# Fitting a nanobody to the helical face of a STAS domain

The surface covered by this nanobody was a largely helical face of a STAS domain-containing protein from Actinomycetes. Exposed aromatic and aliphatic side chains lay there among small polar ones, with a loop running alongside.

Target sequence: MHVIVGTDRTRIVLSGEVDADLGPELQEATAEAEQRGLPIEVDAHHVTFMDSSGVAFLARLSIRSEHRVRLLRVPPTVRFLLEVTRIGELLDVVDDDDTAEPFEPVDSTTP

Starting nanobody: QVQLVESGGGLVQPGGSLRLSCAASGFTSSGLILRAMGWFRQAPGQGLEAVAAISDDGSITYYADSVKGRFTISRDNSKNTLYLQMNSLRAEDTAVYYCAALAQDEYDYEDWPMYWGQGTLVTVSS

A model of the two together, with the target as the first chain:
């Protein structure tokens, strides 16, 4: 998992299995994104598995963010979870699954 | 106590069929609302792969691209049982198949615990 802070937004990149083992990292990423106060994007392209920890993370980000969180490159498994939990109603799920828009980073932190 | 119990695995020839079952119990008595169920698999030396999933009312389904058109997920609410009909089986389908359930806590609706069965082995081999 990586947090990339740009001049006009913060991007959180998730990969692999997003489960309870990532709990501390997810909490830290949430706190950092919240402190920055910029629009938040979450890139899920390389997520292979997500459980309730990942769902709770997305919900918490959305509730605490001033802007609707943009969720990028959503795999079908994550899309299914968002639909059944209705947490997708709290997010802007971006239709373009092929690429995330590049942006110029200001600061980069990796937990 | 929540339980998921898989059955129906075994040895089958390529092109054959199997039907997996997963009996679910204990959700209501544990203060949980069942929201979705699904099948995952893990081949030797590989990570966990989501195969198929279905919502509690059956209105939302998911299939992995590798199984679309060959596998069908379904459920029987009267028996509280999830099924996976696997047709046209290939060697690449050999894996341990796990039943999983996504629940929501009745009193803490931000709590979405996930439960797993013990797994059932499917071997596709000549």
């Amino acid at each position: 998992m990586h947090v990339i802070v740009g001049t006009d937004r913060t991007r959180i990149v998730l990969s692999g299995e997003v489960d309870a083992d990532l709990g501390p990292e997810l909490q830290e990423a949430t706190a950092e994104a919240e402190q920055r106060g910029l629009p938040i994007e979450v890139d899920a392209h390389h997520v292979t598995f997500m459980d309730s920890s990942g769902v709770a993370f997305l919900a918490r980000l959305s509730i605490r963010s001033e802007h609707r969180v943009r969720l990028l490159r959503v795999p079908p498994t994550v899309r299914f979870l968002l639909e059944v939990t209705r947490i997708g109603e709290l997010l802007d799920v971006v239709d373009d699954d092929d690429t995330a828009e590049p942006f110029e980073p200001v600061d980069s932190t990796t937990p | 106590q929540v339980q998921l119990v898989e059955s129906g695995g075994g040895l089958v020839q390529p092109g054959g069929s199997l039907r997996l079952s997963c009996a679910a119990s204990g959700f209501t008595s544990s203060g949980l609302i069942l929201r979705a169920m699904g099948w995952f698999r893990q081949a030797p030396g590989q990570g966990l792969e989501a195969v198929a999933a279905i919502s509690d009312d059956g209105s939302i389904t998911y299939y992995a691209d590798s199984v679309k058109g060959r596998f069908t997920i379904s459920r029987d609410n009267s028996k509280n049982t999830l099924y996976l009909q696997m047709n046209s089986l290939r060697a690449e389908d050999t894996a341990v198949y796990y039943c999983a359930a996504l629940a929501q806590d009745e009193y803490d609706y931000e709590d979405w615990p996930m439960y797993w069965g013990q797994g059932t082995l499917v071997t596709v081999s000549s």

Residues are numbered sequentially along each chain, without an antibody numbering scheme. At the start, binder Ala36 in CDR1 and Ala53, Ile60 and Tyr62 in CDR2 surrounded target Phe80. Framework residues Phe40 and Leu48 met target Phe49. In CDR3, Trp112 rested against target Ser52 and Thr85, and Met114 against target Phe49 and Asp51.

All structures and binding outcomes described here were predicted by computer, and none was measured. Each mutant was made from, and compared with, the best design up to that point, called the working design.

## L32T and E110D

Together, L32T and E110D left computed binding about the same. Binder position 32 had no lasting target contact as either leucine or threonine. In CDR3, Glu110 had only grazed target Ile63, and the shorter aspartate grazed target Ala56 and Arg60 instead. With the charge preserved and the contacts so light, little seemed to be at stake. Neither change was kept.

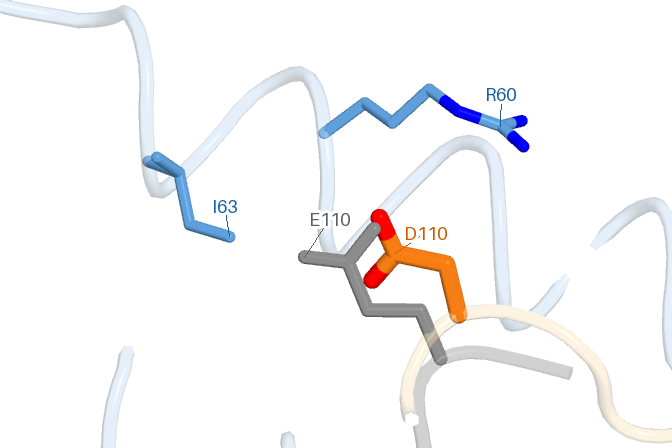
The E110D change near target Arg60 and Ile63, with the old side chain in gray, the new one in orange and target residues in blue. Each close-up shows one of several predicted models, with close polar atoms joined by dashes; a bond that most other predictions lack is treated as absent in the text.

## I54L and Y62V

The CDR2 mutant carrying I54L and Y62V ranked worse. Binder Tyr62 had lain against target Pro76, Thr77 and Phe80, whereas Ile54 only brushed that phenylalanine. The mutant could not be placed reliably on the target. Valine probably lacked the reach of the aromatic ring, although the change at 54 may have contributed.

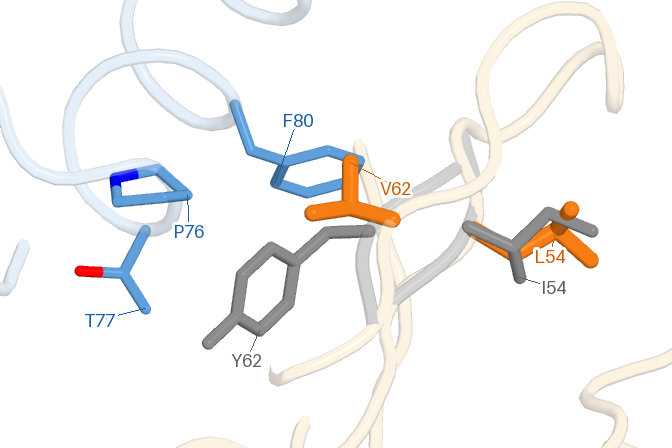
Y62V and I54L laid onto the working design's pose, beside target Pro76, Thr77 and Phe80.

## R35F and Y62W

With R35F and Y62W, predicted affinity was far lower. Binder Arg35 had made only glancing contact with target Val84, and no dependable arrangement emerged for the new complex. Tryptophan kept position 62 aromatic but may have been too broad for the site formed by target Pro76, Thr77 and Phe80. This pair alone could not separate the two effects.

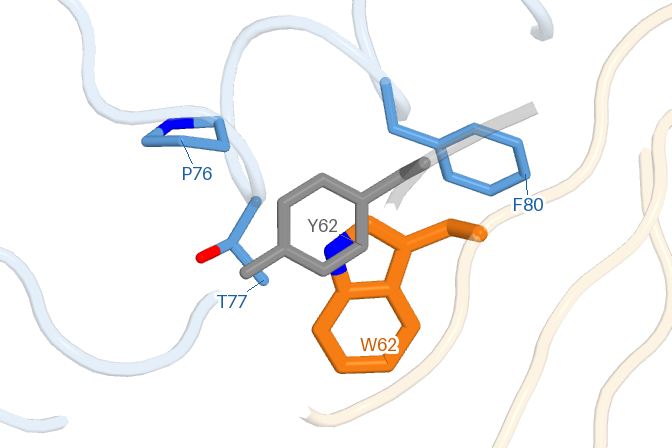
Y62W with target Pro76, Thr77 and Phe80.

## R35Y and W112F

Combining R35Y with W112F sent computed binding sharply down. Binder Trp112 had spanned target Ser52 and Thr85, while Arg35 sat at the edge of target Val84. Phenylalanine offers less surface than tryptophan and lacks its polar ring nitrogen, so it may have suited those hydroxyl-bearing neighbors less well. The new contacts were uncertain, and Tyr35 could also have been responsible.

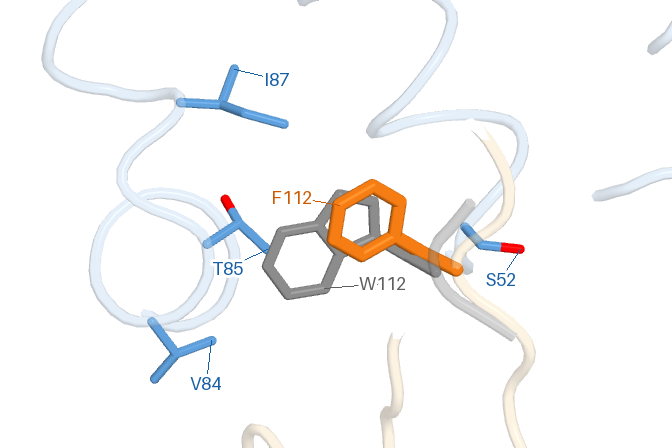
W112F overlaid on the working design's pose, with target Ser52, Val84, Thr85 and Ile87.

## A36G

The single change A36G was predicted to be damaging. The methyl group of binder Ala36 had nestled against target Phe80 and Val84, and without it the nanobody's placement became doubtful. Glycine probably removed useful hydrophobic contact and may also have loosened the backbone.

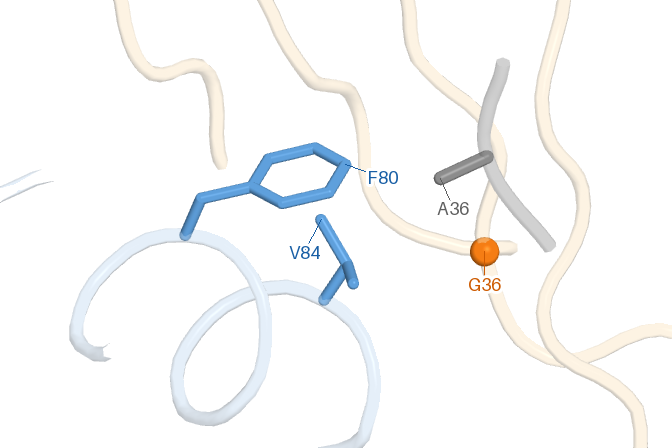
A36G next to target Phe80 and Val84.

## S55E

S55E gave a poorer predicted binder. Binder Ser55 had been just within reach of target Phe80 and Val84. Glutamate would bring a longer, charged side chain to this nonpolar patch, near the like charge of target Glu83. That explanation was only an inference, since the mutant had no well-defined position on the target.

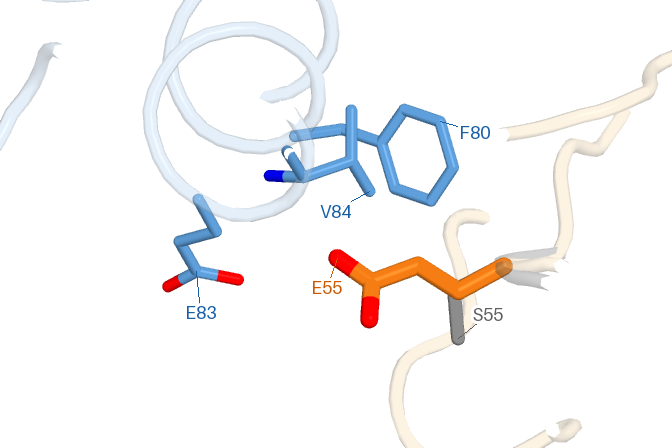
S55E set onto the working design's pose, near target Phe80, Glu83 and Val84.

## I54D and S55F

The pair I54D and S55F ranked far worse. Both original binder residues had skimmed target Phe80, with the serine also near target Val84, and their replacements could not be located with confidence. Aspartate may have disturbed the hydrophobic support of CDR2, while phenylalanine may have needed more room than serine had left.

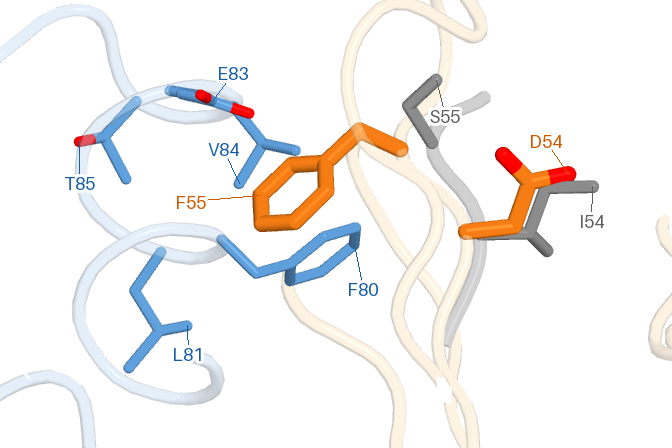
S55F and I54D superimposed on the working design's pose, with target Phe80, Leu81, Glu83, Val84 and Thr85.

## R35Y and I60T

When R35Y was joined by I60T, computed binding went down steeply. Binder Ile60 had leaned on target Phe80, Glu83 and Val84, a much fuller engagement than that of binder Arg35. Threonine retains the branching of isoleucine but is smaller and polar, so it plausibly covered this helix less well. No trustworthy complex was obtained, and Tyr35, present in an earlier poor mutant too, remained a possible cause.

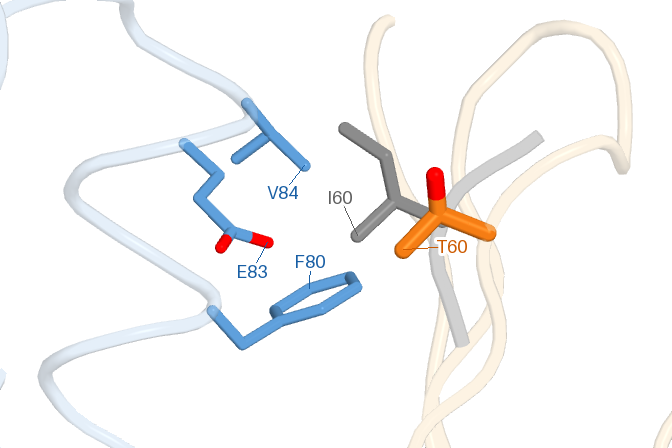
I60T laid onto the working design's pose, against target Phe80, Glu83 and Val84.

## I54W

I54W alone produced a much poorer predicted binder, with no settled orientation on the target. The faint contact between binder Ile54 and target Phe80 did not explain so large a loss. The isoleucine may instead have helped shape CDR2 in a way that bulky tryptophan could not.

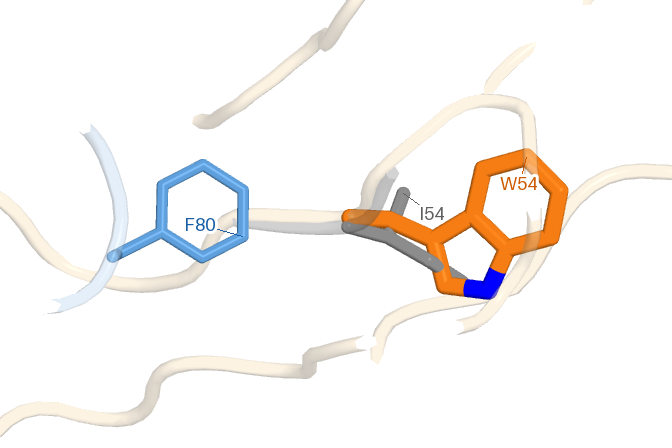
I54W overlaid on the working design's pose, near target Phe80.

## S55I

Predicted affinity was far lower after S55I. A hydrophobic residue might seem a natural partner for target Phe80 and Val84, which binder Ser55 had lightly touched, yet no convincing complex resulted. Glutamate, phenylalanine and isoleucine are all larger than serine, so limited space, or a need for its hydroxyl, would fit every mutant at this position.

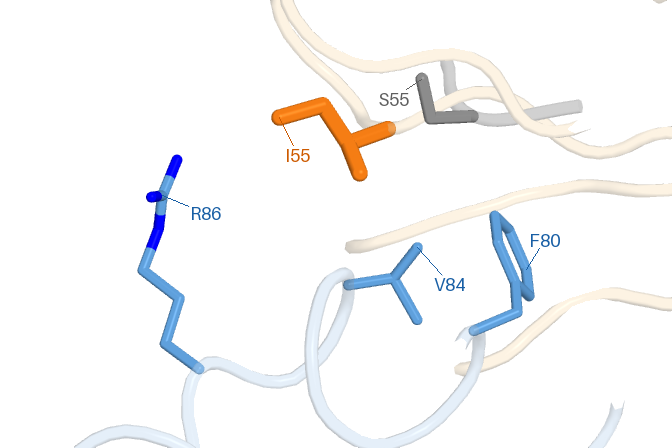
S55I with target Phe80, Val84 and Arg86.

## S29F and L32T

The CDR1 changes S29F and L32T were predicted to be tolerated, with no clear gain. Neither position engaged the target consistently before or after, which probably explained the indifference to size and polarity. The starting nanobody remained the working design.

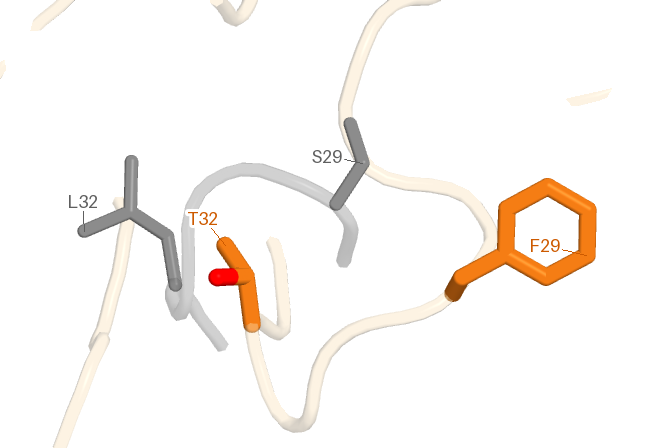
S29F and L32T, with the old binder laid onto the new pose and no target residue close enough to draw.

## A36V and A53F

A mutant with A36V and A53F ranked worse. Both binder alanines had sat against target Phe80, and Ala36 also met target Val84. Their small size probably left a hollow for the target's ring, which either larger residue could have obstructed. The mutant's geometry was too uncertain to confirm this.

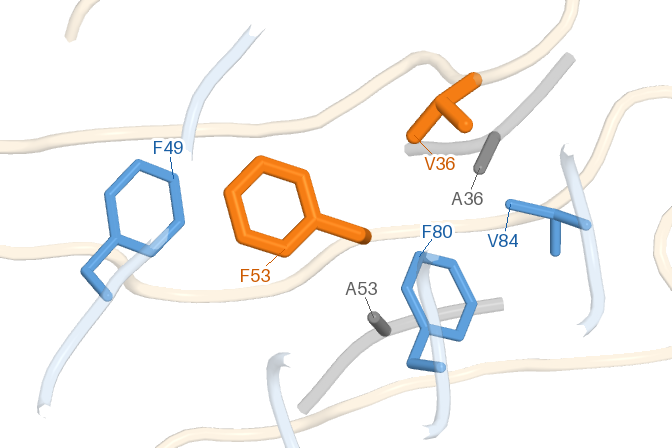
A36V and A53F with target Phe49, Phe80 and Val84.

## A53Y and L102F

A53Y together with L102F was predicted to be severely damaging. Tyrosine put a ring where binder Ala53 had met target Phe80, and phenylalanine enlarged a CDR3 residue lying loosely beside target Leu81, Val84 and Thr85. Crowding at either site was plausible, but the new contacts could not be established.

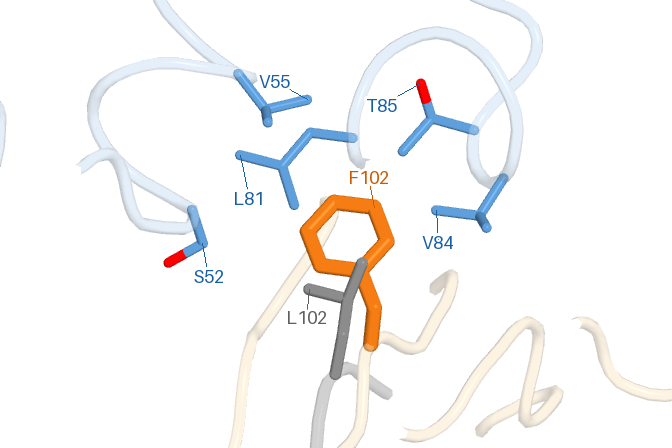
L102F among target Ser52, Val55, Leu81, Val84 and Thr85.

## P113F

With P113F in CDR3, computed binding went up. Like the proline, Phe113 only skimmed target Ser52, and the gains appeared at its neighbors. Binder Glu110 settled against target Arg60, and the backbone of binder Met114 formed a hydrogen bond to target Ser52. Proline restricts backbone geometry, so replacing it may have let the loop lie more favorably. This mutant became the working design.

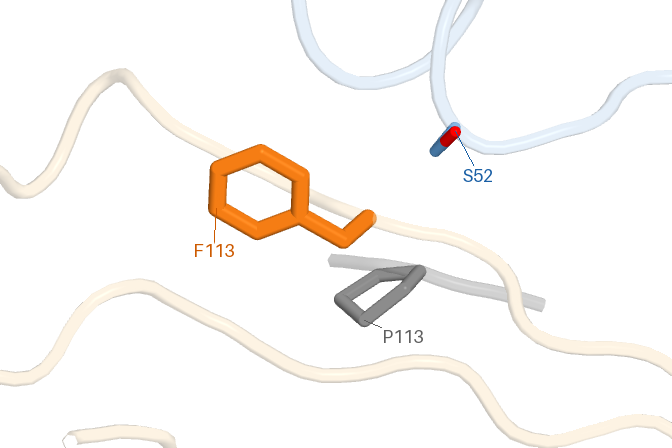
P113F beside target Ser52.

## T61Y and M114T

Adding T61Y and M114T gave a better predicted binder. Binder position 61 stayed on the fringe of target Phe80. Thr114 preserved methionine's contact with target Asp51 and its backbone hydrogen bond to target Ser52, while the new hydroxyl bonded to both the backbone and the side chain of that serine.

Elsewhere, binder Leu102 shifted its contact from target Ser52 to Val84, and binder Glu110 lost its packing against target Arg60 and a salt bridge to target Arg64. The match between a short polar side chain and target Ser52 offered the likeliest explanation for the gain, although neither change was tested alone. Both were carried forward.

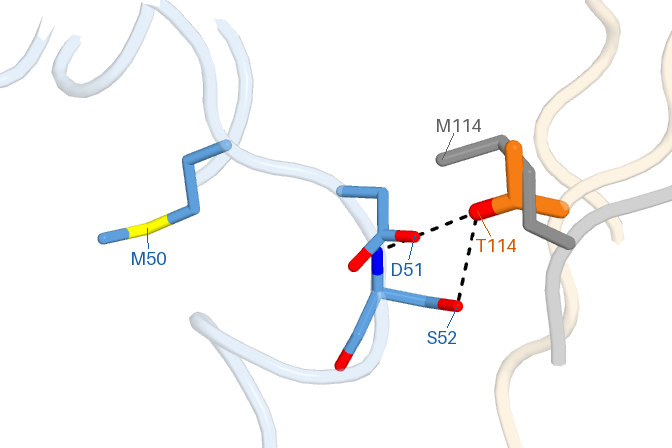
M114T with target Met50, Asp51 and Ser52.

## L102V and F113N

L102V paired with F113N ranked far worse, and both were discarded. Binder Leu102 had pressed against target Val84, whereas the shorter valine only grazed target Leu81 and Thr85. Asn113 kept a marginal contact with target Ser52, but binder Thr114 no longer rested on target Asp51. Losing hydrophobic bulk at either changed position may have unsettled CDR3.

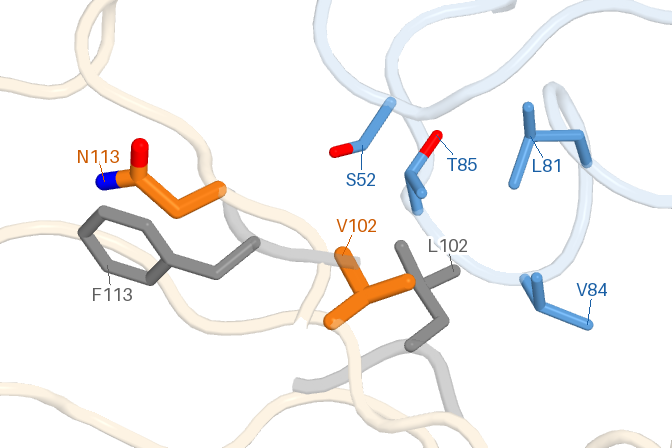
L102V and F113N with target Ser52, Leu81, Val84 and Thr85.

## L32I and Y61T

Predicted affinity was higher with L32I and the reversion Y61T. Binder position 32 still lacked a stable target contact, and position 61 still only brushed target Phe80, so the local contacts did not explain the result. Farther away, binder Leu102 returned from target Val84 to Ser52, and binder Glu110 met target Ile63 and regained its salt bridge with target Arg64. Both changes entered the working design, which evidently did not need Tyr61.

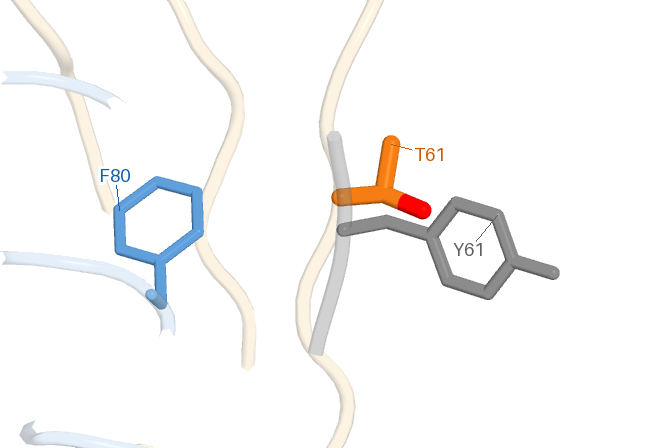
Y61T near target Phe80.

## R35F

On its own, R35F ranked about level with the working design and was not adopted. Binder Arg35 had scarcely reached target Val84, whereas phenylalanine lay against target Thr85. Binder Glu110 meanwhile lost contact with target Ile63, perhaps offsetting the gain. This tolerance suggested that Y62W had caused the earlier loss when paired with R35F, though the surrounding sequence had since changed.

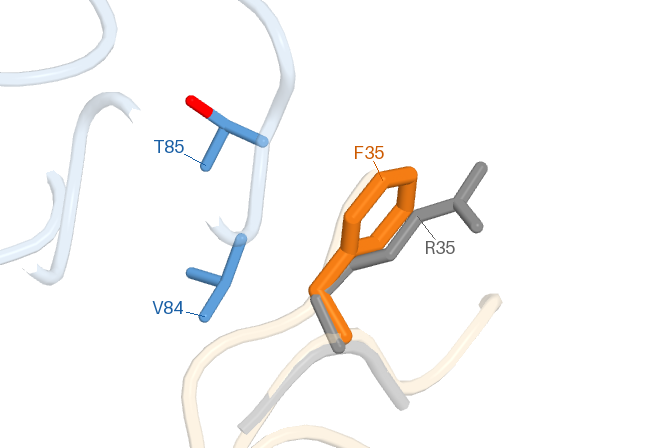
R35F beside target Val84 and Thr85.

## The design with L32I, P113F and M114T

The best design overall differed from the start by L32I, P113F and M114T. It ranked far better than the starting nanobody, and its interface was predicted with moderate confidence.

Final nanobody: QVQLVESGGGLVQPGGSLRLSCAASGFTSSGIILRAMGWFRQAPGQGLEAVAAISDDGSITYYADSVKGRFTISRDNSKNTLYLQMNSLRAEDTAVYYCAALAQDEYDYEDWFTYWGQGTLVTVSS

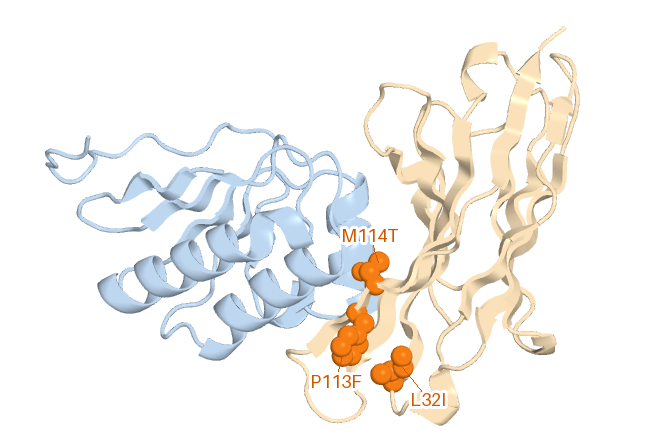
The whole final complex, with the target in pale blue, the binder in pale orange and side chains that differ from the start as orange spheres.

## What the target asked of a binder

Around target Phe80 and Val84, the predictions favored small binder residues, Ala36, Ala53 and Ser55, bordered by aliphatic Ile60 and aromatic Tyr62. Binder Phe40, Leu48 and Trp116 supplied a hydrophobic surface for target Phe49, and the backbone of Leu48 hydrogen-bonded to target Glu17, although these framework positions were never varied.

In CDR3, the favored design had a broad ring, Trp112, across target Ser52, Val55, Ala56, Thr85 and Ile87. It placed Leu102 and the hydroxyl of Thr114 against target Ser52, and an acidic residue at 110 opposite target Arg64. Phenylalanine was preferred to proline at binder position 113, apparently for its effect on the loop.

The predictions argued against removing the methyl group of binder Ala36, enlarging Ser55 or putting tryptophan in place of Ile54. Paired changes also warned, less directly, against aromatic residues at binder position 53 and against replacing Ile60, Tyr62, Leu102 or Trp112. Binder positions 29 and 32 were more forgiving. Overall, computed binding was best when the fit around target Phe80 was preserved and CDR3 offered hydrogen-bonding partners to target Ser52.